# Varying a nanobody against a Bacteroidales XRE regulator

A lone tryptophan sits on a helix of the target, an XRE family transcriptional regulator from Bacteroidales, just past a short, charged loop. That loop and the surrounding helices formed the site for a series of nanobody variants. All structures and shifts in binding described here were computed, and none was checked by experiment.

Target sequence: MEHIGQVIKQELERQERTVVWLARKLSCDRSNIYRIFQKESIDTNLLVRISVILQYDFFAGFSDSIRLQLHQQK

Starting nanobody: QVQLQESGGGLVQPGGSLRLSCAASGFTISDYIMSWVRQAPEKGLEWVSTIDIPVGYAYYKDSVKGRFTVSRDNAKNTLYLQMNSLKPEDAAQYYCARLRIDGGESFLAAIDLRGQGTQVTVSS

Folding the sequences together gives this model.
Amino acid sequence: MEHIGQVIKQELERQERTVVWLARKLSCDRSNIYRIFQKESIDTNLLVRISVILQYDFFAGFSDSIRLQLHQQK
Amino acid sequence: QVQLQESGGGLVQPGGSLRLSCAASGFTISDYIMSWVRQAPEKGLEWVSTIDIPVGYAYYKDSVKGRFTVSRDNAKNTLYLQMNSLKPEDAAQYYCARLRIDGGESFLAAIDLRGQGTQVTVSS
């Protein structure tokens, strides 16, 4: 699984949505969004909120990674 | 007068490079989020790149990532777009744009000022 903050940034870019808009949806400052972009991990409740706002399942990458790692253990 | 003036457009062969400039007057670009957008004939306006100048963060449309670089010179109050590996589909009128402080929902919807544009033509 790649850097979750970078995955969020990439999806926001793909949707062509502003950081200011996302900050408003999350009821936080623009600087907090840029801090999120720098994180390799974030709270799962926050990731659910971001996933709903952007209508994109950010947990799918984690699920795929888990599935792959469990296969490799065998 | 609040104004944006683009320059640097021209005719280039596929694979070539151009550097666009956008001189701003009447406001300080280092206080704003600025964008490059483009419009091909008989097509809608398309977002290309954005730079959040106060924090130095840049965004790119997927089709230009790795080929285009947005930058600025705050002392000259000028925004730049370095365009490398140009393709025929990049041919368009390119506009420099300033975004509203409230940001709007999307990069295009947030525009509150743009210039007259500079033409980029890519031909074989």

Residues are numbered sequentially along each chain. The nanobody's CDR2 loop faced the target's helical Lys9, Glu13, Arg30 and Tyr34, while CDR3 ran along the target's loop, Glu16 to Thr18, and reached Trp21. Each variant was built on and compared with the baseline, the best design so far.

## Ala58→Glu

The binder's Ala58, in CDR2, hydrogen-bonded through its backbone to target Lys9. Glutamate was predicted to boost binding and was kept. The backbone bond persisted, while binder Tyr59 lost touch with target Val19 and Tyr34, so the contacts did not explain the gain.

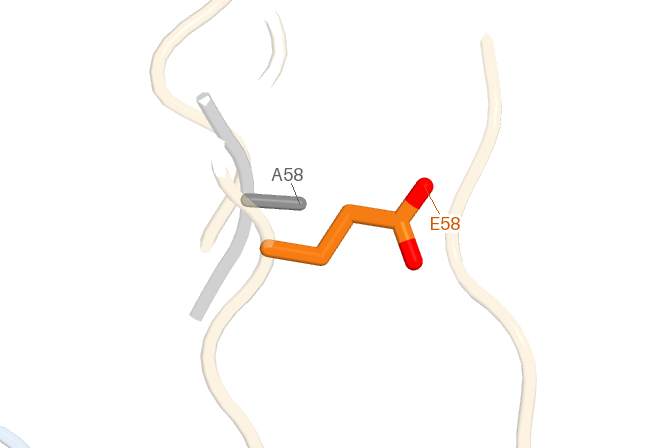
Ala58→Glu, with the old side chain gray and the new one orange; target residues, blue in close-ups, are too distant to appear here. Throughout, dashed lines are the polar contacts of just the one model drawn; the discussion ignores those that don't recur across predictions.

## Tyr57→Asn/Gly103→Lys

Tyr57 in CDR2 lay against target Lys9, Tyr34 and Phe37, and Gly103 in CDR3 grazed target Val20 and Arg24. This variant underperformed badly in silico. It had no reliable pose, so losing the ring and crowding the glycine's position both remained possible causes.

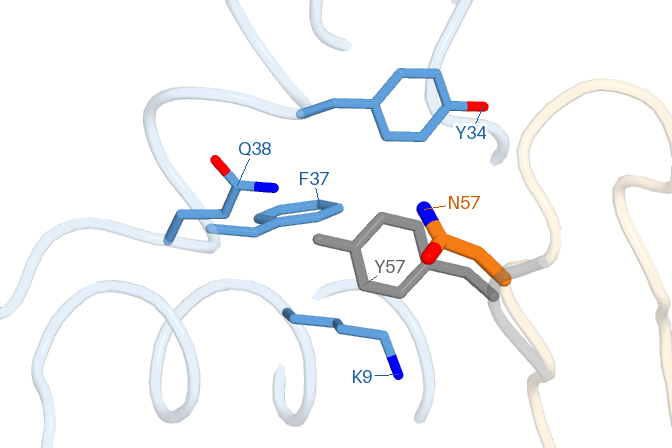
Tyr57→Asn with target Lys9, Tyr34, Phe37 and Gln38.

## Asp52→Glu/Tyr59→Asn

In CDR2, Asp52 formed a salt bridge with target Arg30 and a hydrogen bond with Tyr34, while Tyr59 rested on target Lys9 and Glu13. Predicted binding was weaker. Glu52 engaged target Val19 instead, and Asn59 reached only Glu13, suggesting that one side chain was too long or the other too short.

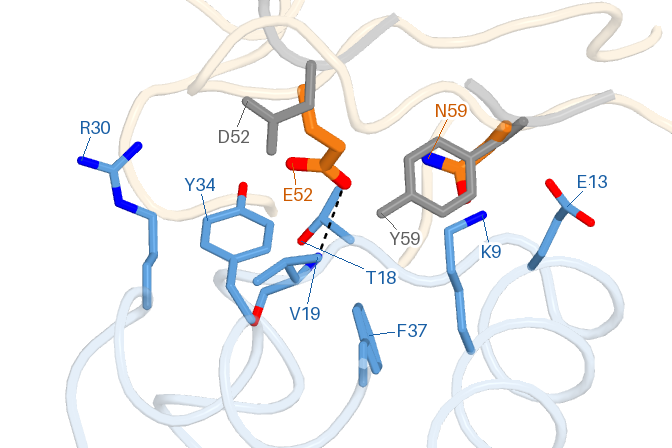
Asp52→Glu/Tyr59→Asn among target residues including Glu13, Val19, Arg30 and Tyr34.

## Tyr57→Glu/Glu105→Ser

Tyr57 covered target Lys9, Tyr34 and Phe37. Glu105 in CDR3 paired with target Arg17, leaned on Trp21 and bonded backbone to backbone with Thr18. The variant came out far behind in the prediction. Glu57 gained a salt bridge to Lys9 but left Phe37, and Ser105 retained only Trp21. The new charge pair apparently could not repay those losses.

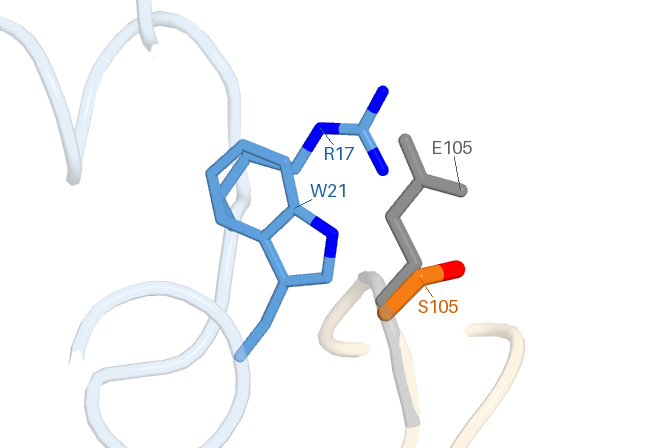
Glu105→Ser beside target Arg17 and Trp21.

## Ile53→Pro/Pro54→Glu

In CDR2, Ile53 had no lasting target contact and Pro54 only brushed target Arg30. The pair outperformed the baseline in silico and was carried forward.

Glu54 settled against target Tyr34, Pro53 skimmed Arg30 and Tyr34, and binder Tyr57 gained a hydrogen bond to target Gln38. CDR3 also traded backbone bonds, with Gly103 now reaching target Thr18 and Gly104 reaching Arg24. Moving the rigid proline may have reshaped CDR2 favorably, though neither substitution was tested alone.

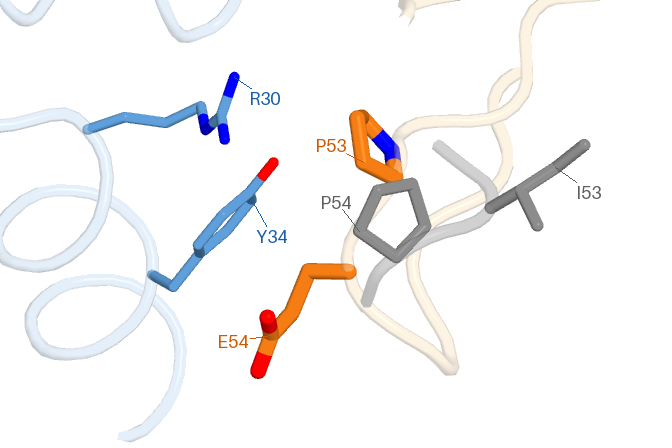
Ile53→Pro/Pro54→Glu with target Arg30 and Tyr34.

## Tyr59→Ala/Phe107→Arg

Tyr59 touched target Lys9 and Glu13. Phe107 in CDR3 lay across the target's loop, its backbone bonded to that of Glu16. These substitutions were predicted to diminish binding sharply. No dependable pose emerged, perhaps because both binder loops had lost aromatic surface.

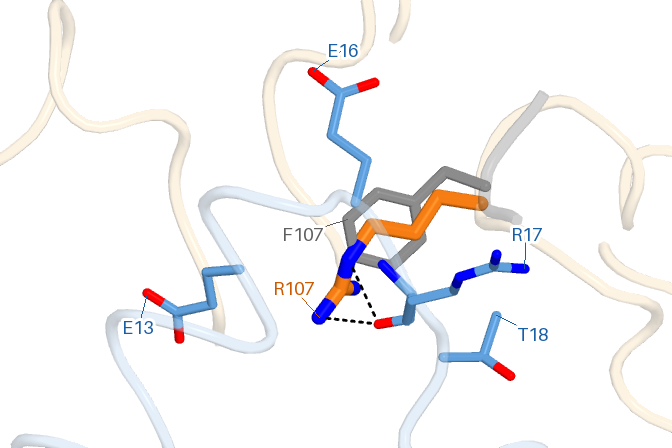
Phe107→Arg with target Glu13, Glu16, Arg17 and Thr18.

## Pro53→Asn/Tyr59→Asn

Pro53 lightly touched target Arg30 and Tyr34, and Tyr59 sat against Lys9 and Glu13. Predicted binding was much weaker. Asn53 found no steady partner, Asn59 kept only Glu13, and binder Glu58 and Tyr60 lost their backbone bonds to the target. Removing both rings plausibly loosened this whole stretch.

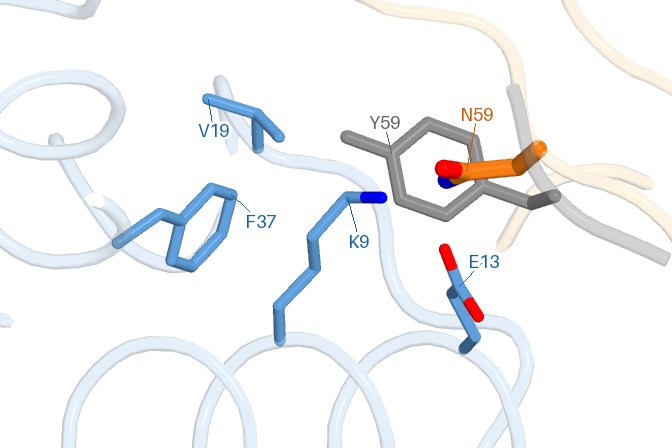
Tyr59→Asn near target Lys9, Glu13, Val19 and Phe37.

## Glu54→Met/Glu105→Tyr

Glu54 rested on target Tyr34. In this baseline, Glu105 formed salt bridges with target Arg17 and Arg24 and hydrogen-bonded to Trp21. The variant was predicted to bind far more weakly. Met54 made no stable contact, and Tyr105 lay against Arg17 and Trp21 without the salt bridges, a likely cost of removing the charge.

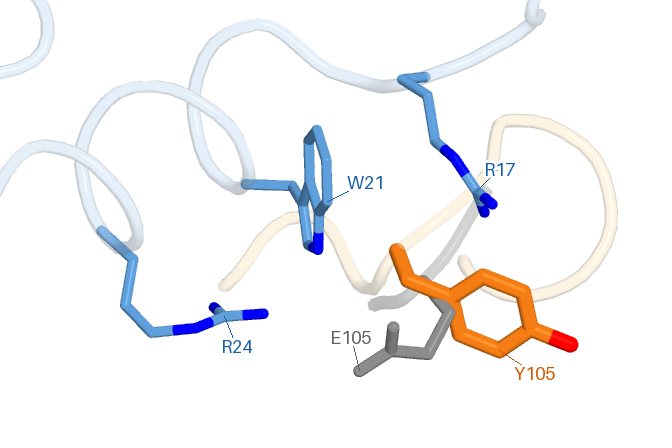
Glu105→Tyr with target Arg17, Trp21 and Arg24.

## Glu105→Phe/Phe107→Tyr

Glu105 paired with target Arg17 and Arg24, while Phe107 covered the target's loop. The combination fell far behind in the prediction. Tyr107 preserved the old contacts and added a hydrogen bond to the Arg17 backbone, whereas Phe105 merely rested on Arg17 and Trp21. The missing acid therefore seemed the likelier cause.

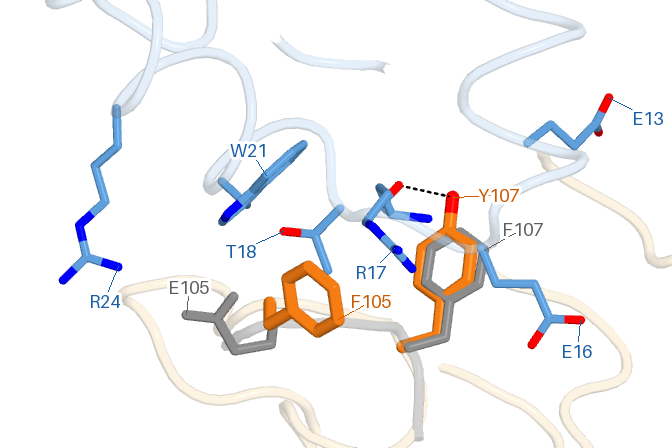
Glu105→Phe/Phe107→Tyr among target residues including Glu16, Arg17, Trp21 and Arg24.

## Asp52→Tyr/Gly103→His

Asp52 hydrogen-bonded to target Tyr34, and the backbone of Gly103 to target Thr18. In silico, the variant underperformed by a wide margin. It could not be placed with confidence, possibly because one or both positions lacked room for a ring.

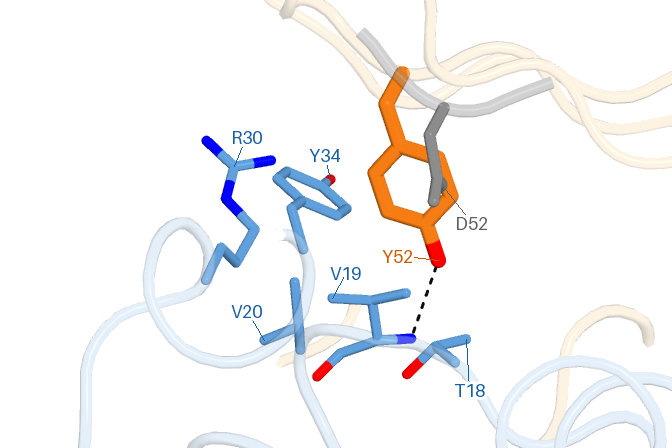
Asp52→Tyr with target Thr18, Val19, Val20, Arg30 and Tyr34.

## Tyr59→Met/Leu99→Phe

Tyr59 leaned on target Lys9 and Glu13, and Leu99 in CDR3 just reached target Thr18. The pair was predicted to diminish binding. Met59 contacted target Leu12, Glu13 and Val19, and Phe99 pressed against Thr18. However, binder Asp62 came close to target Glu13, and repulsion between these acids may have offset the new packing.

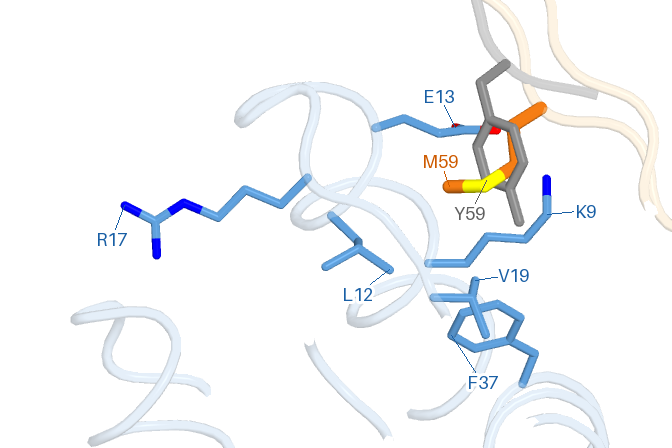
Tyr59→Met among target residues including Lys9, Leu12, Glu13 and Val19.

## Asp52→Ser/Tyr57→Arg

Asp52 and Tyr57 both engaged target Tyr34, and Tyr57 also reached Lys9, Phe37 and Gln38. Predicted binding was far weaker, and the pose was uncertain. The variant may have lost its hold on Tyr34 while bringing an unfavorable positive charge toward Lys9.

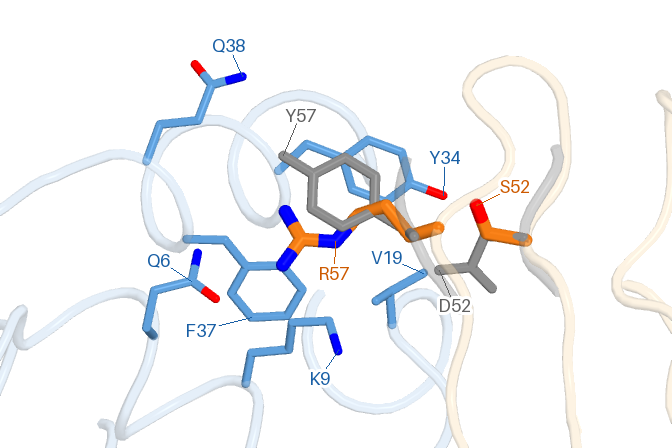
Asp52→Ser/Tyr57→Arg laid onto the baseline's pose, with target residues including Lys9, Tyr34 and Phe37.

## Gly103→Asp/Phe107→Leu

Gly103 made a backbone bond to target Thr18, and Phe107 spanned target Glu16 to Thr18. This variant came out far behind in the prediction, without a trustworthy pose. Leucine may have been a poor stand-in for a flat ring, or CDR3 may have needed glycine's flexibility.

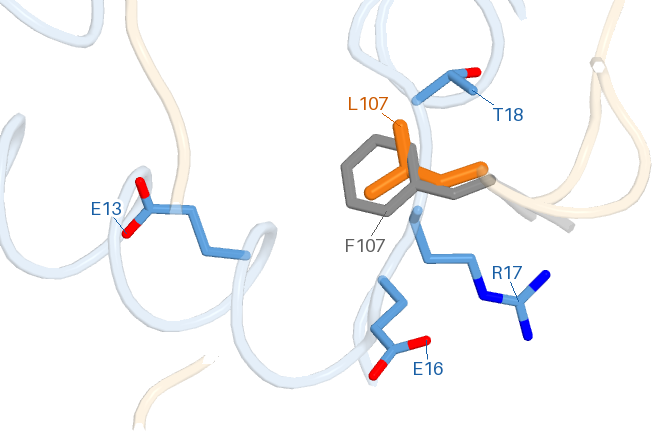
Phe107→Leu beside target Glu13, Glu16, Arg17 and Thr18.

## Glu58→Thr/Phe107→Pro

The backbones of Glu58 and Phe107 bonded to target Lys9 and Glu16, respectively. The variant was predicted to bind much more weakly. Thr58 kept its bond, but Pro107 touched only target Thr18. Proline has neither an aromatic ring nor a backbone NH to donate, making it the more probable cause.

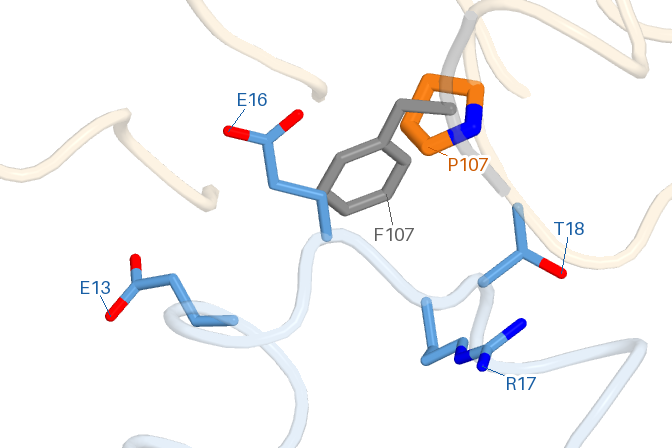
Phe107→Pro with target Glu13, Glu16, Arg17 and Thr18.

## Tyr57→His/Tyr59→Asn

Besides its ring contacts, Tyr57 hydrogen-bonded to target Gln38 and the Tyr34 backbone, while Tyr59 touched target Lys9 and Glu13. The pair underperformed in silico. His57 retained the packing without those bonds, Asn59 bonded to Glu13 but left Lys9, and binder Asp62 again approached Glu13. Keeping a ring at position 57 may have limited the loss.

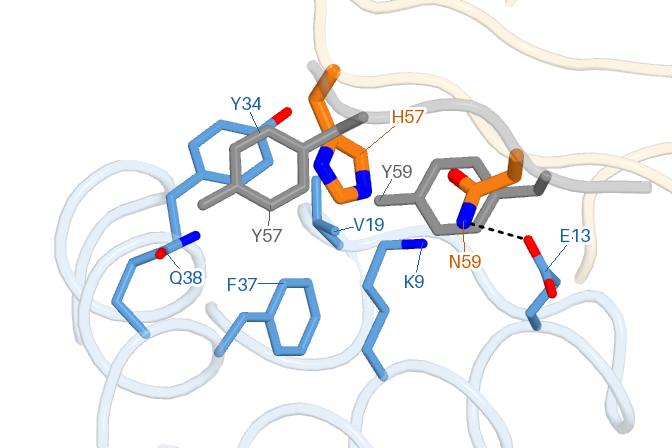
Tyr57→His/Tyr59→Asn among target residues including Lys9, Glu13, Tyr34 and Gln38.

## Ile33→Thr/Ser106→Thr

Ile33 in CDR1 grazed target Thr18 and Val20, and Ser106 in CDR3 skimmed target Glu16 and Arg17. The variant was predicted to bind more tightly and became the baseline.

Thr33 hydrogen-bonded to target Arg30, which binder Pro53 now leaned on, while Thr106 touched the target's loop only lightly. A polar partner for Arg30 was a plausible source of the gain, although the substitutions were not separated.

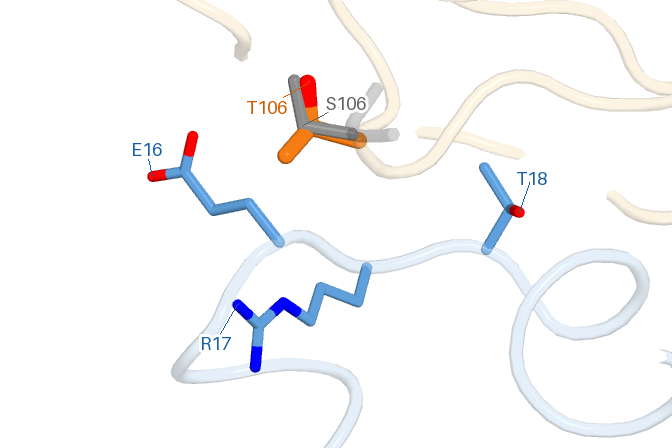
Ser106→Thr near target Glu16, Arg17 and Thr18.

## Glu105→Trp/Phe107→Asp

Glu105 formed a salt bridge with target Arg17, and both it and Phe107 bonded to the backbone of the target's loop. The substitutions were predicted to diminish binding greatly, leaving no reliable pose. Removing the acid beside Arg17 and adding one near target Glu16 may have mismatched the loop's charges.

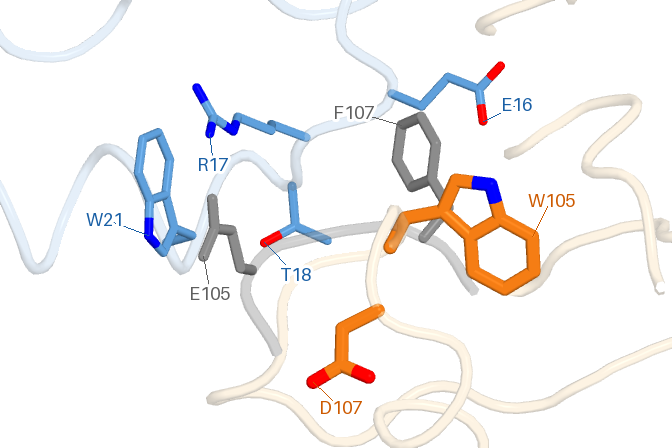
Glu105→Trp/Phe107→Asp laid onto the baseline's pose, with target Glu16, Arg17, Thr18 and Trp21.

## What this target wants from a binder

The best design combined Ala58→Glu, Ile53→Pro/Pro54→Glu and Ile33→Thr/Ser106→Thr. It came out far ahead of the start in the prediction, with a confidently modelled interface.

Final sequence: QVQLQESGGGLVQPGGSLRLSCAASGFTISDYTMSWVRQAPEKGLEWVSTIDPEVGYEYYKDSVKGRFTVSRDNAKNTLYLQMNSLKPEDAAQYYCARLRIDGGETFLAAIDLRGQGTQVTVSS

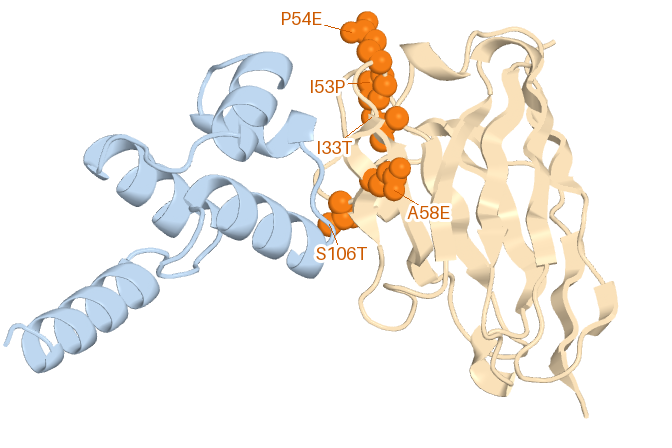
The final complex, with the target pale blue, the binder pale orange and side chains that differ from the start as orange spheres.

Along the target's helices, the predictions favored binder tyrosines at 57 and 59 to cover Lys9, Glu13, Tyr34 and Phe37, plus a short acid at 52 to hydrogen-bond with Tyr34. They also favored Glu58 and, as pairs, Pro53 with Glu54 and Thr33 with Thr106. The binder's framework Lys61 and Lys65, never varied, paired with target Glu16 and Glu13.

Along the target's loop, the predictions favored a CDR3 making backbone hydrogen bonds, with glycine at 103, glutamate at 105 facing target Arg17, and phenylalanine at 107.

The losing substitutions all came in pairs, so individual blame remained an inference. Still, the predictions argued against replacing the binder's Asp52, Tyr57 or Tyr59, adding a side chain at 103, neutralizing 105 or removing the aromatic ring at 107.